Side-chain changes in an antibody Fv against a bacterial monooxygenase

The target is an antibiotic biosynthesis monooxygenase from Alphaproteobacteria, possibly one domain of it. The site is a mostly helical surface bordered by a strand.

Target sequence: MFAEGGAFMIHVIATITLKPGALDAFRDAAMHCIEGTRAEPGCVVYDLNASVTNSNRVVFVEQWKSRDDLEAHFTRPHMKAFREATAGLVESRSVEVIHPERIETL

Starting Fv: VH: QVQLVQSGAEVKKPGASVKVSCKASGYTFTDSRMNWVRQATGQGLEWMGWMSLQSGKTGYAQKFQGRVTMTRNTSISTAYMELSSLRSEDTAVYYCARLTLELIMLGSIPFDVWGQGTTVTVSS VL: QSVLTQPPSVSAAPGQKVTISCSGSSSNIGSNDVYWYQQLPGTAPKLLIYSDDERPSGIPDRFSGSKSGTSATLGITGLQTGDEADYYCGTTDTSGGESAVFGGGTKLTVL

A model of the two together, with the target as the first chain:
Amino acid sequence: MFAEGGAFMIHVIATITLKPGALDAFRDAAMHCIEGTRAEPGCVVYDLNASVTNSNRVVFVEQWKSRDDLEAHFTRPHMKAFREATAGLVESRSVEVIHPERIETL
Amino acid sequence: QVQLVQSGAEVKKPGASVKVSCKASGYTFTDSRMNWVRQATGQGLEWMGWMSLQSGKTGYAQKFQGRVTMTRNTSISTAYMELSSLRSEDTAVYYCARLTLELIMLGSIPFDVWGQGTTVTVSS
Amino acid sequence: QSVLTQPPSVSAAPGQKVTISCSGSSSNIGSNDVYWYQQLPGTAPKLLIYSDDERPSGIPDRFSGSKSGTSATLGITGLQTGDEADYYCGTTDTSGGESAVFGGGTKLTVL
């Protein structure tokens, strides 16, 4: 069982721990990046979420048409600008790329 | 220890084809792209193209479009580059070079590990 | 002709500092990360610098990189005879679609 014609969807969970007090600056830097990313032809979902229980934790929830589209995303100008703008704001990152075998909608 | 080990030297006549292999070890083969770069004697480096080892997607340099074919066999962690319609100007050392997903995620596309090179000589 | 321009050669005595320039355009160095490779005689290239100024593990801090506008510079301090090599800059060029491009190389001689 596999996707035909490159329609193999992938999910990404990017969890970012921010330095104390960095949330507003991080969010402001992210807005342009989100706009640019959502315009990419391989982007299906790209959404930044703040943790209601930890003010220093944000999560990007993403869906991409292919791994190749995700790789192209990392080299876009808006991603370069975002990394530069947030370099001093981030304590750590964890990026999971998920290749689902099946997705059930309840 | 990450290694890329290439096939041995080749001598070819003009008009022939050559296929160079590059066997990877010490890391997850499919978490990378393989790039191919050549270097004529006493000359600089010339990029030929890349292949995603996960998907098999390729991107060839315009100069080599139509003459180069890159393939892989994931079960033996080996990438291949085939160059057809050889000319004397194709005499060079051919290198495979790794670009990892980790570097791509940082927005970087340098080649961090190179094979030892394969000398291809094209002469009549 | 290389898309990126490097001097053909540089030389300096052991213990001295040398710099190697790499000049490009807005479609390559001006918009993209610069990488540096060392090629010792008879060997494959080795990554020295990535992301303009970052060193891979195992590269001593006497090697440094910098970038300004459309130009990049590799610096080597405390020069040793083992540093005799060819040095190449590289980057992405986006003027005709994305491609990897290299400078023409600089031969470093340690006298």

Binder residues are marked HC (heavy chain) or LC (light chain) and numbered sequentially along each chain; unmarked residues are the target's. The site combines charged Arg67, Asp68, Glu71, Lys80 and Arg83 with polar Thr75 and hydrophobic Leu70, Phe74, Val95 and Val97. All structures and shifts in binding here are computed, not measured.

1. HC Ile109, in CDR-H3, has no steady target contact. What does arginine in its place do? Prediction: Computed binding goes down, and the isoleucine stays. No reliable binding geometry emerges, so a poor fit for a long, charged side chain is only an inference.

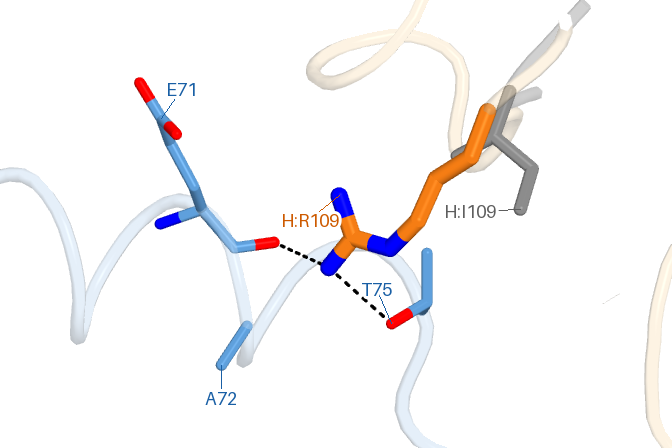
Arginine (orange) in place of HC Ile109 (gray), with target Glu71, Ala72 and Thr75 (blue). Dashes in these pictures mark polar contacts in a single prediction; the discussion ignores those that don't recur across predictions.

2. LC Thr94, in CDR-L3, makes no lasting contact with the target. What about aspartate in its place? Prediction: The change is predicted to boost binding and is kept. The aspartate makes no steady contact here either, but backbone hydrogen bonds appear from HC Asp31 to Arg67 and from HC Met105 to Arg83. Attraction to nearby Lys80 may contribute.

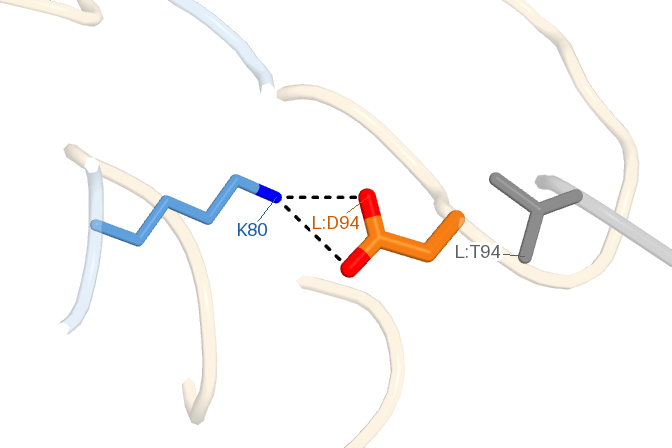
Aspartate in place of LC Thr94, with target Lys80.

3. In CDR-H1, HC Thr30 grazes Arg67 and HC Arg33 forms a salt bridge with Glu71. What follows from serine in place of HC Thr30 and histidine in place of HC Arg33? Prediction: Computed binding goes down sharply, and neither is kept. The complex cannot be modelled with confidence. Histidine, shorter and mostly neutral, probably cannot sustain the bridge, though the serine may share the blame.

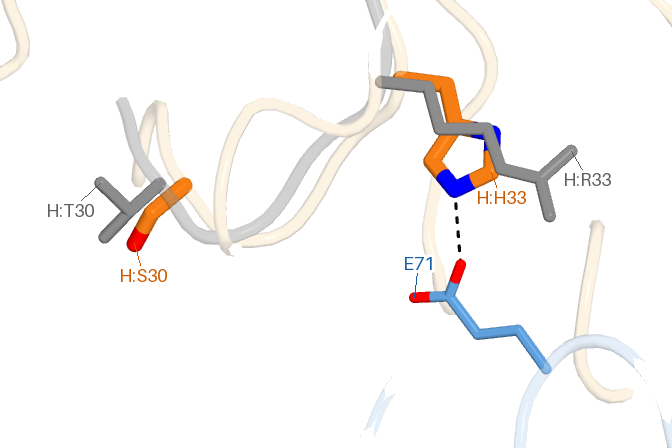
Serine in place of HC Thr30 and histidine in place of HC Arg33, with target Glu71.

4. In CDR-H2, HC Ser52 brushes Asp68 and HC Gln54 rests against Arg67. How do arginine in place of HC Ser52 and lysine in place of HC Gln54 fare? Prediction: The pair is predicted to weaken binding greatly and is dropped. The binder's placement is uncertain; extra bulk, or positive charge beside Arg67, may outweigh any attraction to Asp68.

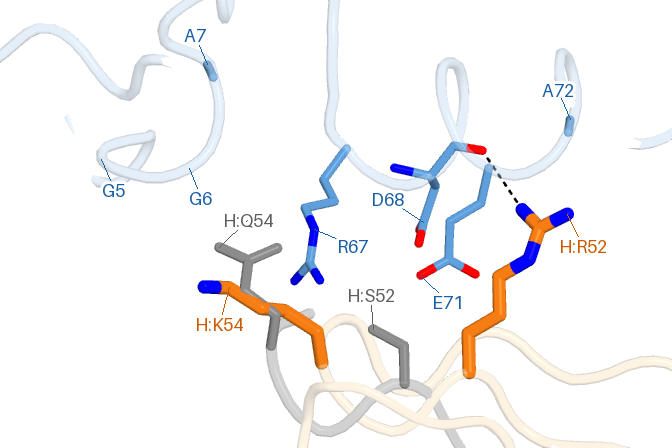
Arginine in place of HC Ser52 and lysine in place of HC Gln54, with target Arg67, Asp68 and Glu71.

5. HC Arg33 pairs with Glu71, while LC Ser31 just reaches Lys80. What comes of threonine in place of HC Arg33 and aspartate in place of LC Ser31? Prediction: Computed binding goes down, so both are discarded. The threonine only grazes Glu71, the aspartate only grazes Lys80, and HC Asp31 loses its salt bridge to Arg67. Lost charge pairing is the likely cost.

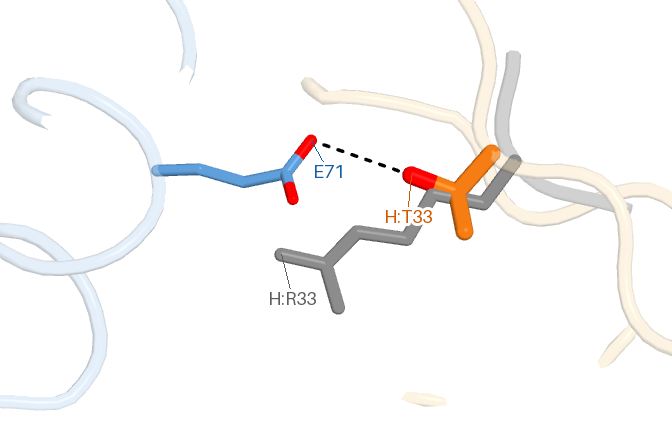
Threonine in place of HC Arg33, with target Glu71.

6. HC Gly107, in CDR-H3, lightly touches Phe74 and Arg83. What does tyrosine in its place do? Prediction: Computed binding is essentially unchanged, and the glycine stays. The ring lies against Lys80 and Arg83, so there seems to be room, but contact with these flexible side chains may be worth little.

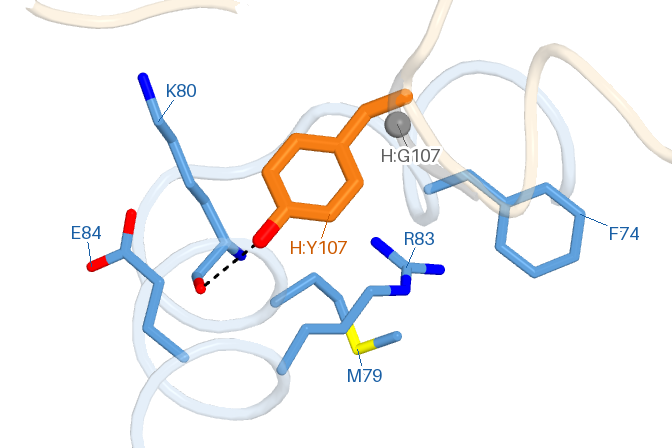
Tyrosine in place of HC Gly107, with target Phe74, Lys80 and Arg83.

7. HC Glu102, in CDR-H3, has no steady target partner. What happens with phenylalanine in its place? Prediction: Computed binding goes up, making this the best design so far. The ring finds no partner either, and the salt bridge from HC Asp31 to Arg67 is lost, so the contacts do not explain the gain.

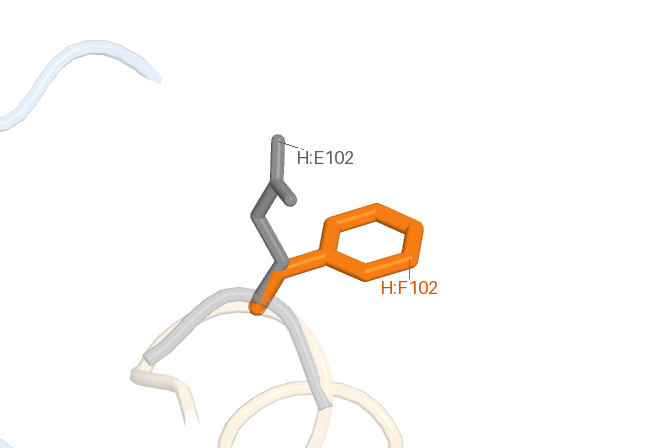
Phenylalanine in place of HC Glu102, with no target residue near enough to draw.

8. HC Leu101, in CDR-H3, nestles among Arg67, Glu71, Phe74 and Val97. How does valine in its place fare? Prediction: It is predicted to diminish binding and is not kept. Valine still meets Arg67 and Glu71 but appears too short for hydrophobic Phe74 and Val97. Hydrogen bonds from HC Asp31 to Arg67 and HC Ser52 to Asp68 also disappear, as does the contact of HC Ile104 with Glu71.

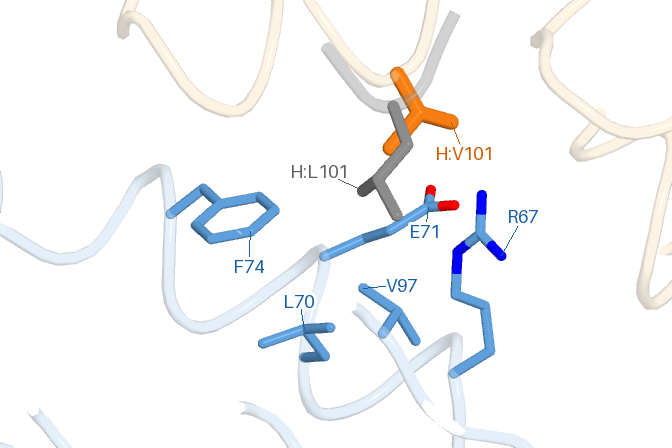
Valine in place of HC Leu101, with target Arg67, Glu71, Phe74 and Val97.

9. With the same neighbours, what does phenylalanine in place of HC Leu101 do? Prediction: Computed binding goes down steeply, and the leucine stays. The ring keeps all of leucine's partners and adds Leu70, so lost contacts cannot be the cause. A large, rigid ring may fit this space badly.

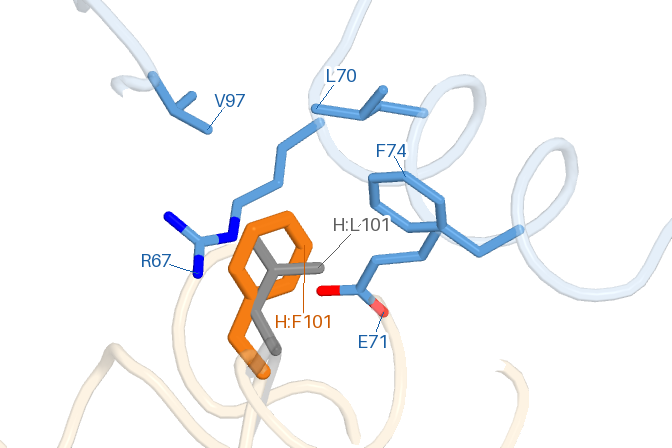
Phenylalanine in place of HC Leu101, with target Arg67, Leu70, Glu71, Phe74 and Val97.

10. HC Arg33 bridges to Glu71, and HC Gln54 leans on Arg67. What about asparagine in place of HC Arg33 and aspartate in place of HC Gln54? Prediction: Together they are predicted to weaken binding, and both are dropped. Asparagine hydrogen-bonds to Glu71, probably a poor substitute for a charge pair, and aspartate lies against Arg67 without a salt bridge. LC Ser31 gains a backbone hydrogen bond to Lys80, but HC Lys57 leaves Asp68, and LC Asp94 loses a salt bridge it has by now formed with Lys80.

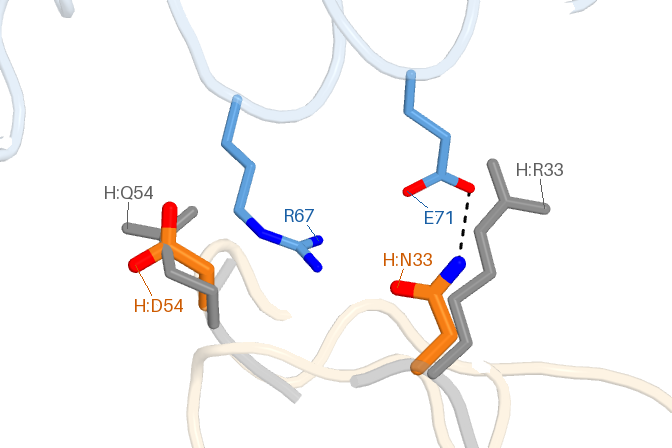
Asparagine in place of HC Arg33 and aspartate in place of HC Gln54, with target Arg67 and Glu71.

11. HC Leu101 contacts Arg67, Glu71, Phe74 and Val97, while HC Gly107 skims Phe74 and Arg83. What follows from isoleucine in place of HC Leu101 and serine in place of HC Gly107? Prediction: The pair is predicted to diminish binding severely and is discarded. No dependable structure results. Since HC position 107 tolerates tyrosine, isoleucine's branching near the backbone is the likelier culprit, though neither change is tested alone.

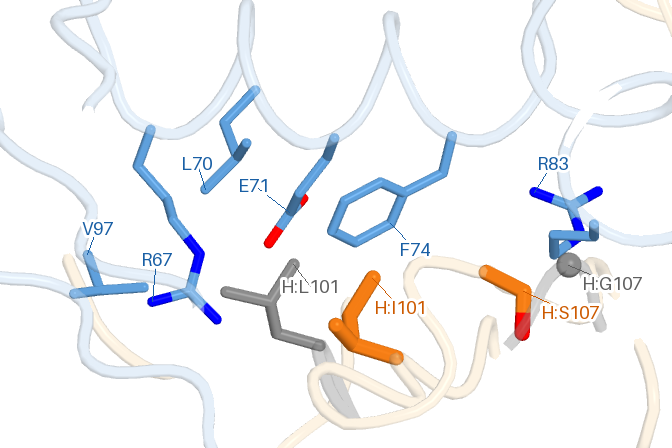
Isoleucine in place of HC Leu101 and serine in place of HC Gly107, with target Phe74, Arg83 and Val97.

12. HC Asp31 has a backbone hydrogen bond to Arg67, which HC Leu101 also touches. How do serine in place of HC Asp31 and tyrosine in place of HC Leu101 fare? Prediction: Computed binding goes far down, and neither is kept. The geometry is unresolved, but the result echoes step 9, suggesting again that a ring suits HC position 101 poorly. The serine's share is unknown.

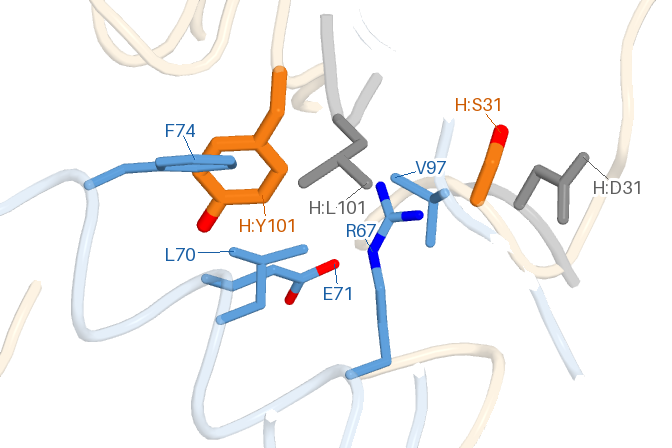
Serine in place of HC Asp31 and tyrosine in place of HC Leu101, with target Arg67, Glu71 and Phe74.

13. HC Met105 lies against Phe74 and Val95, with a backbone hydrogen bond to Arg83, and LC Glu98 hydrogen-bonds to Thr75. What comes of phenylalanine in place of HC Met105 and histidine in place of LC Glu98? Prediction: They are predicted to weaken binding and are dropped. Phenylalanine preserves methionine's contacts, whereas histidine only brushes Thr75. The lost hydrogen bond, the stiffer ring or both may be responsible.

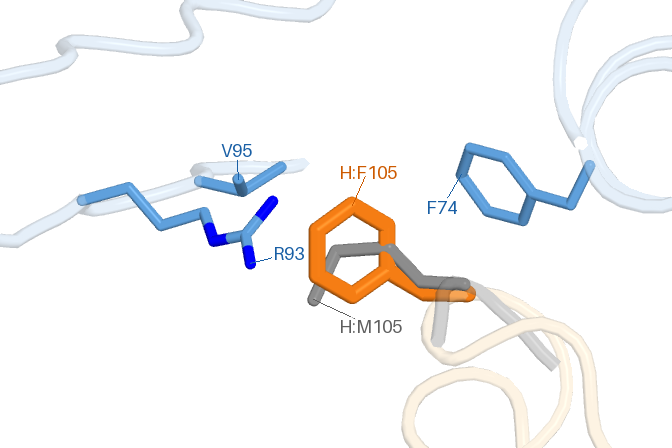
Phenylalanine in place of HC Met105, with target Phe74, Arg93 and Val95.

14. Neither HC Ile109 nor LC Asp33, in CDR-L1, steadily touches the target. What happens with phenylalanine in place of HC Ile109 and asparagine in place of LC Asp33? Prediction: Computed binding goes up, and both are carried forward. The ring settles against Thr75, while the asparagine has no lasting contact. Nonpolar packing would plausibly explain the contrast with arginine in step 1, but the asparagine may also contribute.

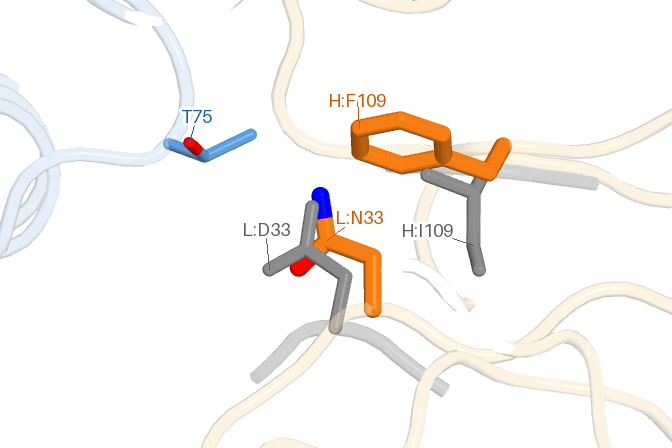
Phenylalanine in place of HC Ile109 and asparagine in place of LC Asp33, with target Thr75.

15. HC Leu103, in CDR-H3, and LC Ala100, in CDR-L3, lack steady target contacts. What about histidine in place of HC Leu103 and proline in place of LC Ala100? Prediction: The pair is predicted to strengthen binding and is kept. Neither engages the target, but HC Asp31 regains its salt bridge to Arg67, LC Glu98 rests against Thr75, and Lys80 trades a hydrogen bond with LC Asn32 for a backbone one with LC Ser31. The effect may come through loop shape.

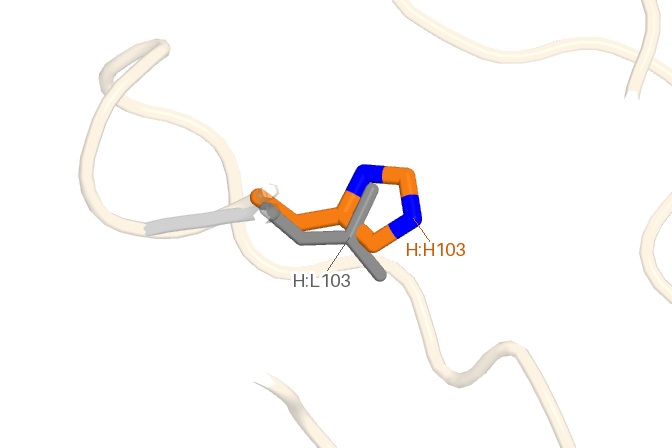
Histidine in place of HC Leu103, with no target residue near enough to draw.

The best design overall combines steps 2, 7, 14 and 15. Its interface is modelled with confidence, and it is predicted to bind far better than the start.

Final Fv: VH: QVQLVQSGAEVKKPGASVKVSCKASGYTFTDSRMNWVRQATGQGLEWMGWMSLQSGKTGYAQKFQGRVTMTRNTSISTAYMELSSLRSEDTAVYYCARLTLFHIMLGSFPFDVWGQGTTVTVSS VL: QSVLTQPPSVSAAPGQKVTISCSGSSSNIGSNNVYWYQQLPGTAPKLLIYSDDERPSGIPDRFSGSKSGTSATLGITGLQTGDEADYYCGTTDDSGGESPVFGGGTKLTVL

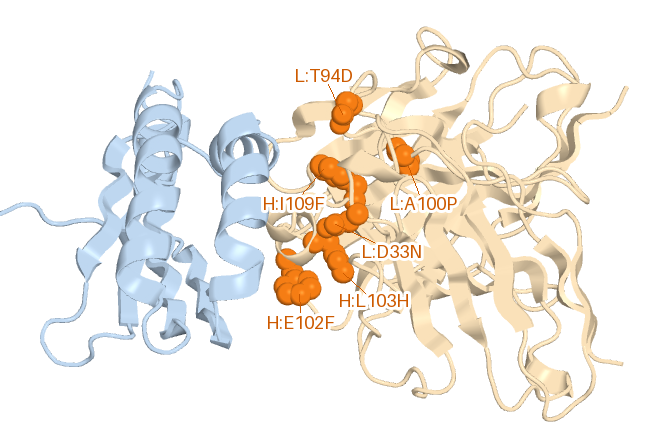
The final complex, with the target pale blue, the binder pale orange and side chains that differ from the start as orange spheres.

The predictions favor a hydrophobic CDR-H3 centre, with HC Leu101, HC Ile104 and HC Met105 around Phe74 and HC Phe109 against Thr75. Around it they favor complementary polar groups: HC Arg33 for Glu71, HC Asp31 and HC Gln54 for Arg67, HC Ser55 for Asp68, LC Asp94 and LC Ser31 for Lys80, and LC Glu98 beside Thr75. The favored design also carries HC Phe102, HC His103, LC Asn33 and LC Pro100, which have no steady target contact. The predictions argue against shorter, beta-branched or aromatic residues at HC position 101 and arginine at HC position 109. On the evidence of paired changes only, they also disfavor giving up HC Arg33 or adding bulky positive residues to CDR-H2.